Engineer: The target is a lipoprotein SmpA/OmlA domain-containing protein from Thalassospira.

Target sequence: MPPHVKAIIAPLLAILLISCDDGTGYYREKINELVPIGTTEQVTLEEVTGIGWIYTYDPLDNSYLVYDPKQNENTFVRVGIKIYLDDQRKVKNINIRSFANFM

Starting minibinder: QSYDELQREFQQFYQSLLKKIKDDEEKQFVISAFEKFQSIKDKNKKMLFLMQLQWYFEDDDDDEDYKGFLKSLGLNKEFKQLFRYLALLINAQ

Folding the sequences together gives this model.
Amino acid sequence: MPPHVKAIIAPLLAILLISCDDGTGYYREKINELVPIGTTEQVTLEEVTGIGWIYTYDPLDNSYLVYDPKQNENTFVRVGIKIYLDDQRKVKNINIRSFANFM
Amino acid sequence: QSYDELQREFQQFYQSLLKKIKDDEEKQFVISAFEKFQSIKDKNKKMLFLMQLQWYFEDDDDDEDYKGFLKSLGLNKEFKQLFRYLALLINAQ
């Protein structure tokens, strides 16, 4: 294979691999806009419920599990958001995970 | 697939899973989690509870000893199948 053809094919393959969406991009962008690090607990809950998202508190790691219920119809992939609080009950970290459910 | 057929498939699977769990304490934890799942009537709250279970049991093991405890059962495929059934049951109700 000529070297100039390899230089074109490799970026095209990388683009194809990058185009596989696990569904977290929208949620990562949205939650970081709504609740930057340092946001208080009260404001965090007001922001997420204000856009129709639901939550539950997890005392094991002092976090809120946050979920967009519009995802209920998607049996393939569901995205969850964990918002961790520090000892002053301000957002210290946000973890976003997708869960594949094959049908 | 009808809801009744899905329920029968799930019940057979669930009983098979329980038989594979030999430790009584571990088995009782699974039974209690499923009983809580059944007690939740709101579809959104049910899905949120399922997400909480999946968060504890699936993917990366960056979690507490309790999550490692269930993963150590060696039943990762069975628990993934359990979560698939629970999601299907929520969507079918």

Analyst: Every structure and change in binding here is computed, and none is confirmed by measurement.

Engineer: The first trial is L48Y/L50W/D59Q. In the binder's third helix, Leu48 sits against target Ile54, Tyr55, Thr56, Leu65 and Tyr67, while Leu50 makes no steady contact. Loop residue Asp59 pairs with target Arg97. Is affinity gained or lost?

Analyst: It is predicted to be lost. Tyr48 hydrogen-bonds to target Thr56 and Leu65, but the binder shifts, the salt bridge disappears and Trp50 adds little. The ring at 48 may be too bulky. The starting design remains the template, our best so far.

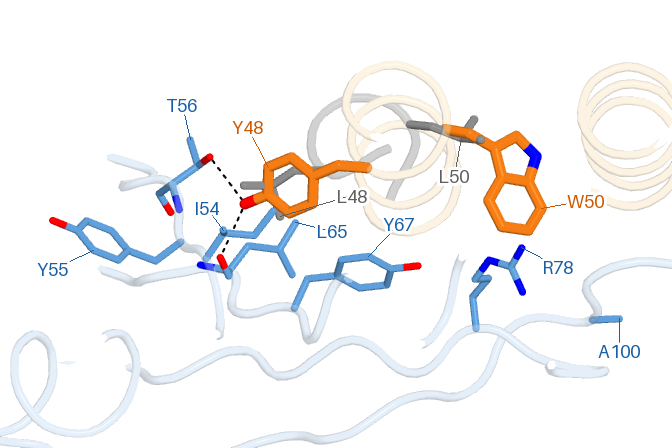
L48Y and L50W near target Ile54, Thr56, Tyr67 and Arg78, with old side chains gray, new ones orange and target residues blue. Here and below, any dashes link polar atoms that lie close in one sampled model; the text counts only contacts that most of the models share.

Engineer: Next is L48E/Q54W/Y56F/D62E. Besides Leu48, it replaces Gln54, against target Phe99; Tyr56, which hydrogen-bonds to target Asp58; and Asp62, which lacks a steady partner. What's the effect?

Analyst: Negative, and strongly so in the prediction, which yields no reliable bound arrangement. Burying a carboxylate in Leu48's largely hydrophobic site is a plausible cause.

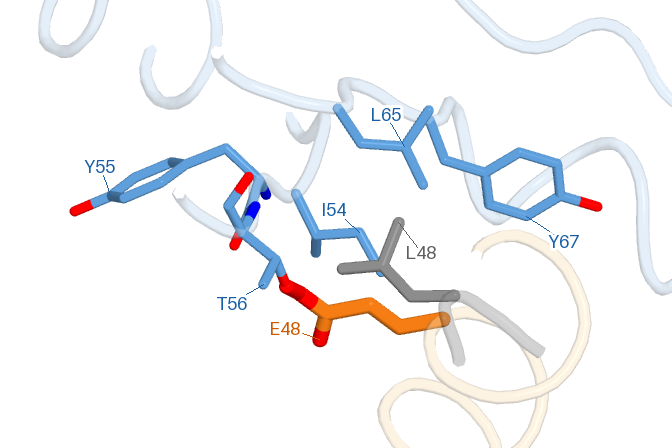
L48E with target Ile54, Leu65 and Tyr67.

Engineer: Binder Met47 lies against target Tyr67 and Arg78, Asp59 pairs with target Arg97, and Arg84, in the fifth helix, rests on target Phe102. With M47E/D59S/R84P, would the complex be more or less stable?

Analyst: About equally stable, as modelled, so the template stays. Glu47 forms a salt bridge with target Arg78, while Ser59 and Pro84 only graze their old partners. Gains and losses may cancel.

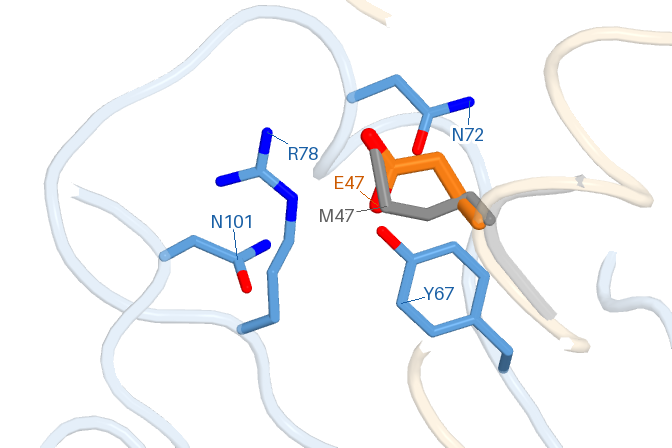
M47E with target Tyr67, Asn72 and Arg78.

Engineer: Binder Met51 covers target Tyr67, Arg78, Val79, Gly80 and Phe99, beside Leu48's patch. Lys43 and Ala87 only brush target Asn72 and Arg78, respectively. Good or bad for binding: K43T/L48F/M51H/A87Q?

Analyst: Bad, by prediction. Phe48 keeps leucine's partners and Gln87 gains hydrogen bonds, but His51 loses target Arg78 through Gly80, and the binder moves. Two rigid rings may fit this surface poorly.

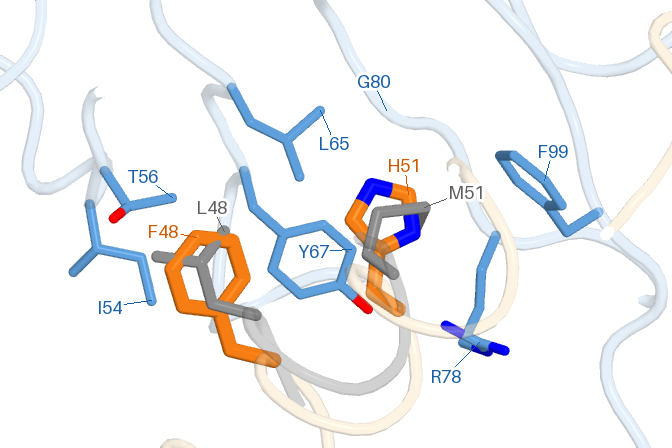
M51H and L48F with target Leu65, Tyr67 and Phe99.

Engineer: M51L/D62G/N91K changes Met51 again, along with the unengaged Asp62 and Asn91, which skims target Asn72. Claim: this variant and the template bind about equally. True or false?

Analyst: True in the prediction, and the template stands. Leu51 contacts target Leu65, Tyr67 and Phe99, while the other two stay peripheral. A similarly sized aliphatic side chain seems able to stand in for methionine.

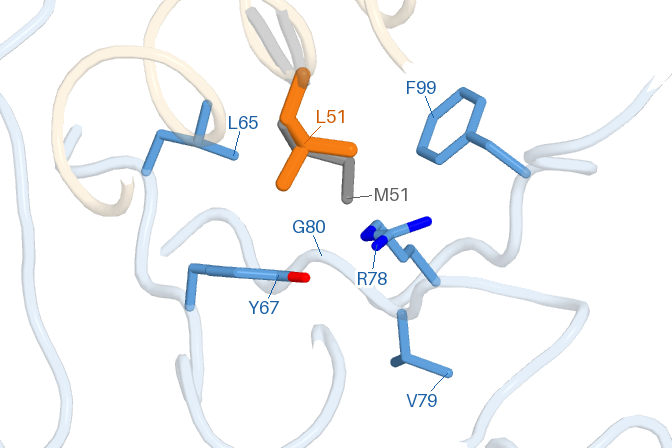
M51L with target Leu65, Tyr67 and Phe99.

Engineer: M47Q/Y56R/A87G replaces Met47, on target Tyr67 and Arg78; Tyr56, on target Asp58 and Leu60; and the barely engaged Ala87. Will the target be bound less tightly?

Analyst: No, it is predicted to be bound more tightly, and this becomes the template. Gln47 keeps target Tyr67 and hydrogen-bonds to Arg78, while binder Arg56 forms a salt bridge with target Asp58. Both suit their charged neighbors, though neither can be credited alone.

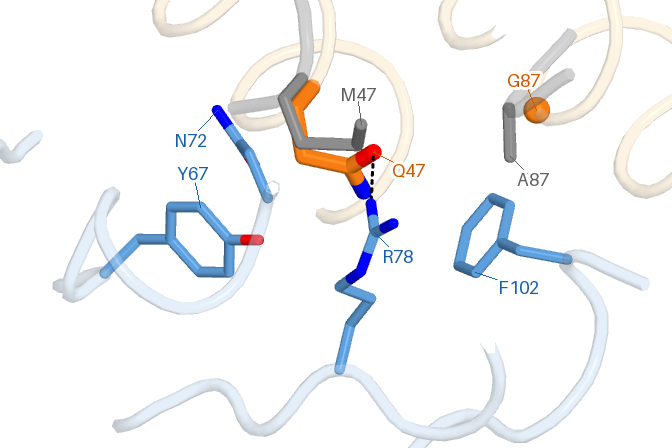
M47Q and A87G with target Tyr67, Arg78 and Phe102.

Engineer: Binder Leu48 still occupies its patch, Gln52 touches target Leu65, and loop residues Asp60 and Tyr66 just reach the target. Does L48I/Q52A/D60N/Y66F gain or lose affinity?

Analyst: It loses predicted affinity. Ile48 retains all of leucine's partners, but Ala52 scarcely reaches target Leu65 and both loop contacts fade. Those losses may add up, or isoleucine's branching may fit less snugly.

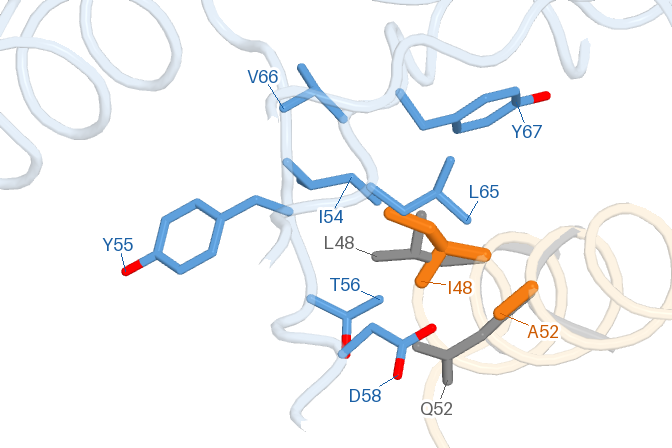
L48I and Q52A with target Ile54, Thr56, Leu65 and Tyr67.

Engineer: Binder Trp55 spans target Leu65, Gly80, Ile81, Lys82, Asn95, Ile96, Arg97 and Phe99. Leu50 now touches target Phe102, and Asn91 grazes target Arg78. What does L50V/W55E/N91W do?

Analyst: The computed effect is negative, by a wide margin. Glu55 pairs with target Lys82 but sits near the acidic Asp58 and Asp61, and covers much less of the sheet. Val50 loses contact too. A salt bridge probably cannot replace the indole's broad packing.

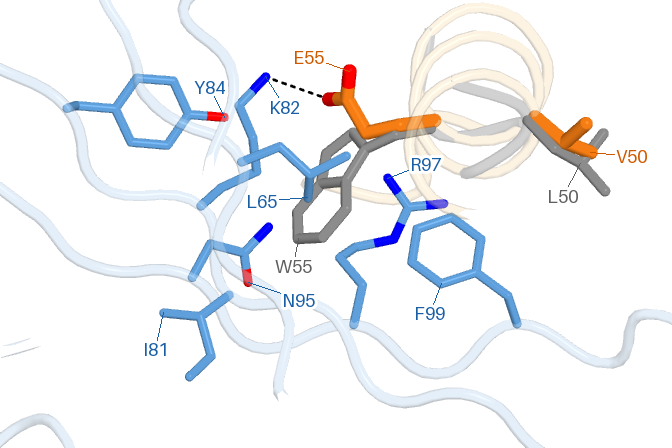
W55E and L50V with target Leu65, Lys82, Arg97 and Phe99.

Engineer: L48K/R56H/R84Y changes Leu48 on its hydrophobic patch, Arg56 paired with target Asp58, and Arg84, now on target Met103. Is the complex more or less stable?

Analyst: Much less stable, as modelled. Lys48 hydrogen-bonds to the backbone of target Tyr55 but leaves Leu65 and Tyr67. Binder His56 trades the salt bridge for a hydrogen bond. Lost hydrophobic cover at 48 is a likely contributor.

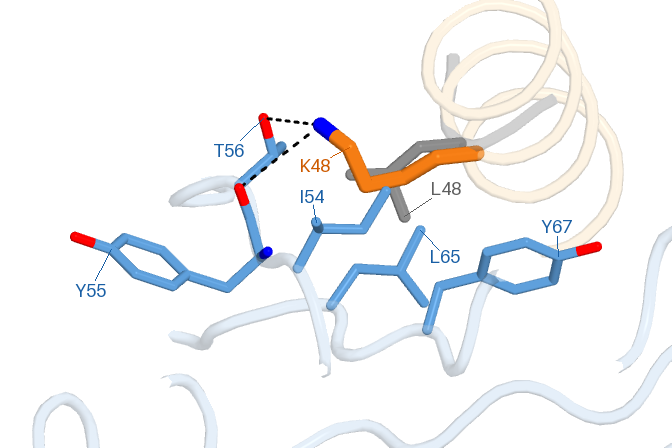
L48K with target Tyr55, Leu65 and Tyr67.

Engineer: Binder Asn44 touches target Pro69 and hydrogen-bonds to Asn72. Met51 lies across the sheet, Arg56 pairs with target Asp58, and Asp62 remains free. Is N44D/M51I/R56D/D62A good or bad for binding?

Analyst: Good, the prediction says, and it is the new template. Asp44 keeps both contacts, and Ile51 rests on target Leu65, Tyr67, Arg78 and Phe99. Binder Asp56 faces a like charge in target Asp58, but binder Lys67 now forms salt bridges with target Asp58 and Asp61. Removing the arginine may let that lysine move in, though the mutations cannot be separated.

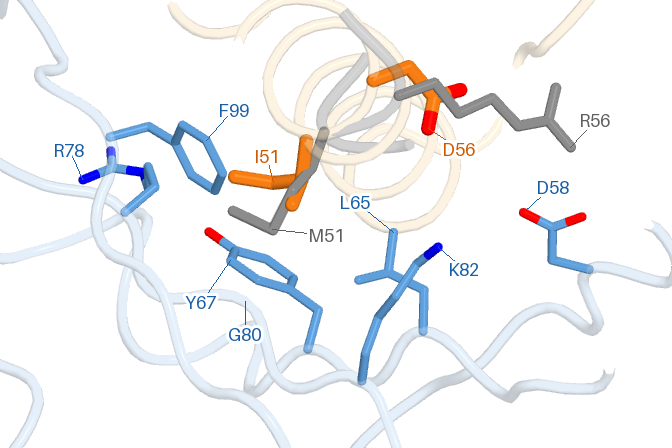
M51I and R56D with target Asp58, Leu65, Tyr67 and Phe99.

Engineer: Binder Ser32, in the second helix, has no steady contact, Lys45 grazes target Ile54, and Leu48 covers target Ile54, Tyr55, Thr56 and Leu65. Claim: S32D/K45L/L48A binds about as well as the template. True or false?

Analyst: False; it is predicted to bind far worse. Leu45 settles against target Ile54, but Ala48 touches only target Tyr67. A methyl group probably leaves the patch underfilled.

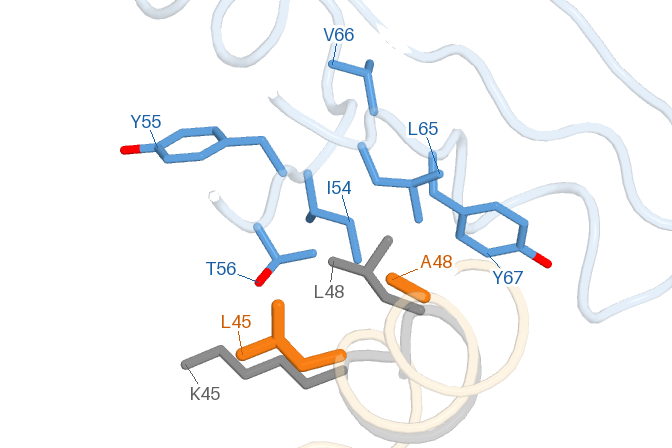
L48A and K45L with target Ile54, Thr56, Leu65 and Tyr67.

Engineer: I51V/Q52H/K67W/L88F changes Ile51 on the sheet, Gln52 on target Leu65, Lys67 with its salt bridges, and Leu88, which skims target Phe102. Is the target held less tightly?

Analyst: Yes, less tightly in the model. His52 gains a hydrogen bond to target Asp58, but Val51 loses target Leu65 and Arg78, and Trp67 finds no steady partner. Reduced packing and lost charge pairing could both matter.

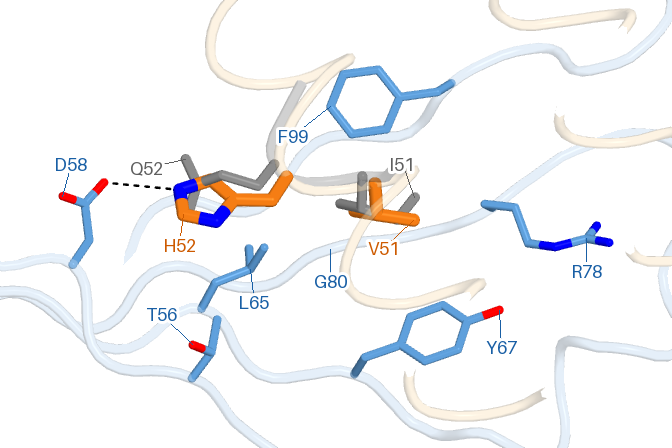
I51V and Q52H with target Asp58, Leu65, Tyr67 and Arg78.

Engineer: Binder Gln52 touches target Leu65, while Gln15, in the first helix, and Tyr66 make no steady contact. Does Q15K/Q52N/Y66F gain or lose affinity?

Analyst: It suffers a large predicted loss. Asn52 still touches target Leu65, and binder Asp59 even regains its salt bridge with target Arg97. The contacts don't explain this result.

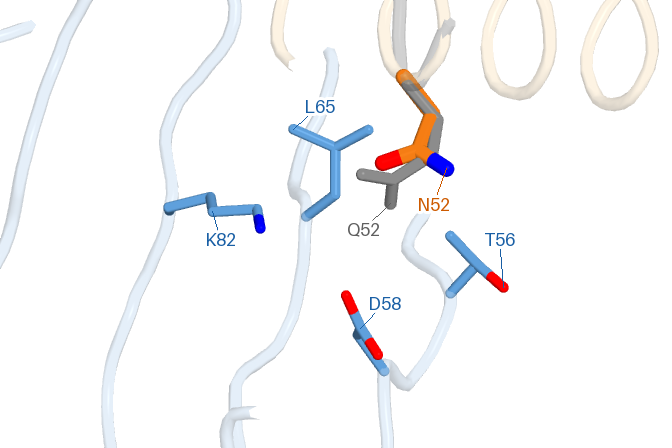
Q52N with target Thr56, Asp58 and Leu65.

Engineer: S16K/L48A/Q93N combines a mutation at Leu48, on target Ile54 through Thr56 and Leu65, with two at positions lacking steady contacts. What's the effect?

Analyst: Negative, with a large computed drop. Ala48 again reaches only target Tyr67. Two steep losses sharing L48A, with different companions, strongly suggest that leucine's bulk matters.

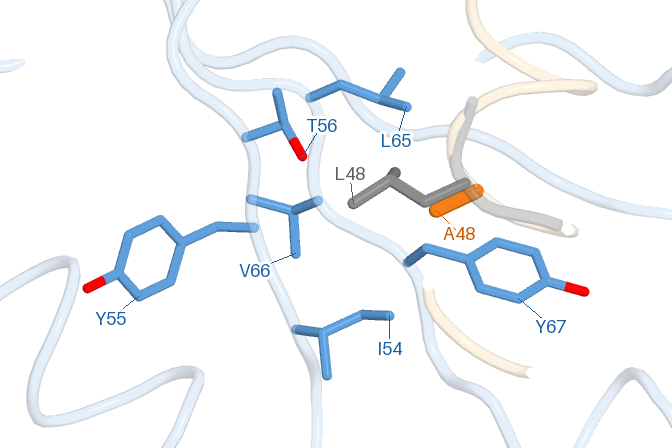
L48A with target Ile54, Tyr55, Leu65 and Tyr67.

Engineer: Binder Asp44 hydrogen-bonds to target Asn72, Trp55 spans the sheet, Glu58 lies on target Phe99, and Leu88 grazes target Phe102. Would D44E/W55F/E58K/L88A make the complex more or less stable?

Analyst: Far less stable, according to the prediction. Glu44 loses the hydrogen bond, Phe55 no longer reaches target Asn95 or Ile96, and Lys58 brings positive charge near target Arg97. Each could contribute.

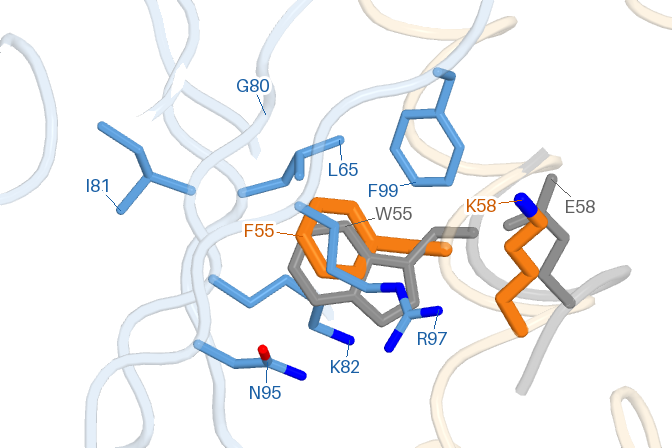
W55F and E58K with target Lys82, Asn95, Arg97 and Phe99.

Engineer: W55E/E58W/K67N/N91G replaces Trp55 on the sheet, Glu58 on target Phe99, Lys67 at the target's aspartates, and Asn91, now on target Met103. Good or bad?

Analyst: Very bad for predicted binding, and no dependable complex emerges. Removing both the indole and the lysine's charge probably takes away too much support.

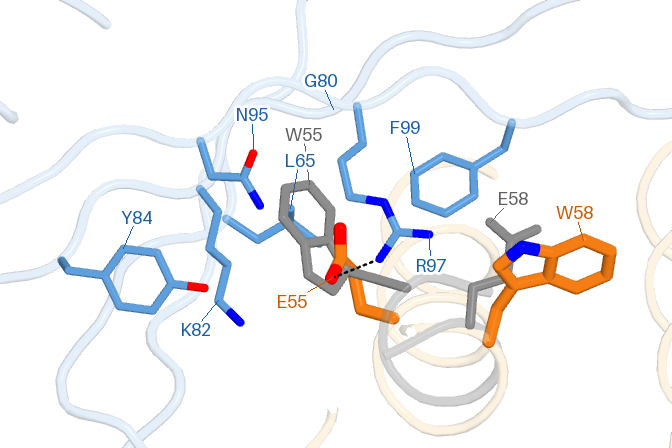
W55E and E58W with target Leu65, Lys82, Arg97 and Phe99.

Engineer: Binder Gln47 contacts target Tyr67 and Arg78, Gln54 target Phe99, Lys67 target Asp58 and Asp61, and Arg84 target Phe102. Claim: Q47E/Q54R/K67E/R84K binds about as well as the template. True or false?

Analyst: False; it is expected to bind worse. Glu47 pairs with target Arg78 and Arg54 hydrogen-bonds to the backbone of target Ala100, but Glu67 loses contact and Lys84 nearly does. Reversing the charge beside two aspartates may outweigh the gains.

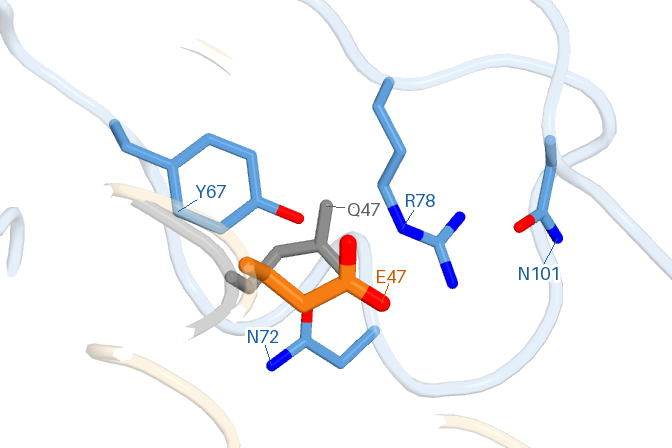
Q47E with target Tyr67, Asn72 and Arg78.

Engineer: Which design is best overall?

Analyst: The template from the tenth trial, carrying N44D/M47Q/M51I/Y56D/D62A/A87G. Its modelled interface is confident, and it is predicted to bind far better than the start.

Final sequence: QSYDELQREFQQFYQSLLKKIKDDEEKQFVISAFEKFQSIKDKDKKQLFLIQLQWDFEDDDADEDYKGFLKSLGLNKEFKQLFRYLGLLINAQ

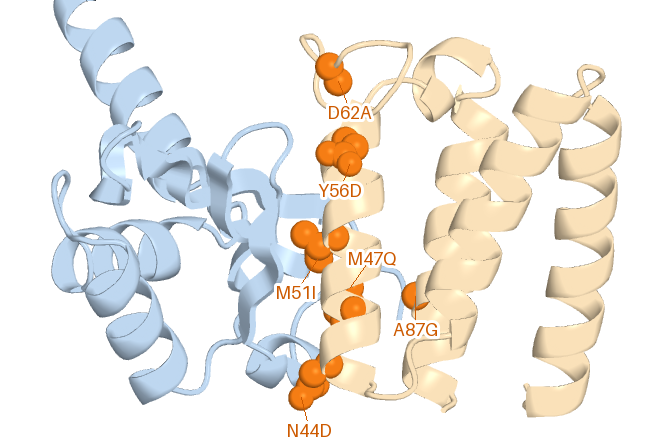
The whole final complex, with the target pale blue, the binder pale orange and side chains that differ from the start as orange spheres.

Engineer: So what does this target want from a binder?

Analyst: The predictions favor a helix laying hydrophobic side chains across the target's sheet: leucine at 48 against target Ile54, Thr56 and Leu65; isoleucine, leucine or methionine at 51 against target Tyr67 and Phe99; and tryptophan at 55, reaching from target Leu65 to Arg97.

Around that core, they favor polar residues: aspartate or asparagine at 44 for target Asn72, glutamine at 47 near target Arg78, glutamine at 52, and lysine at 67 for target Asp58 and Asp61. Position 56 accepts either charge, with aspartate appearing alongside the lysine's salt bridges.

They disfavor charged or smaller side chains at 48 and 55, rings at 48, and losing Lys67 once it is paired. Mutations always come in groups, so these preferences are inferences, but added hydrogen bonds and salt bridges repeatedly fail to rescue designs with weaker core packing.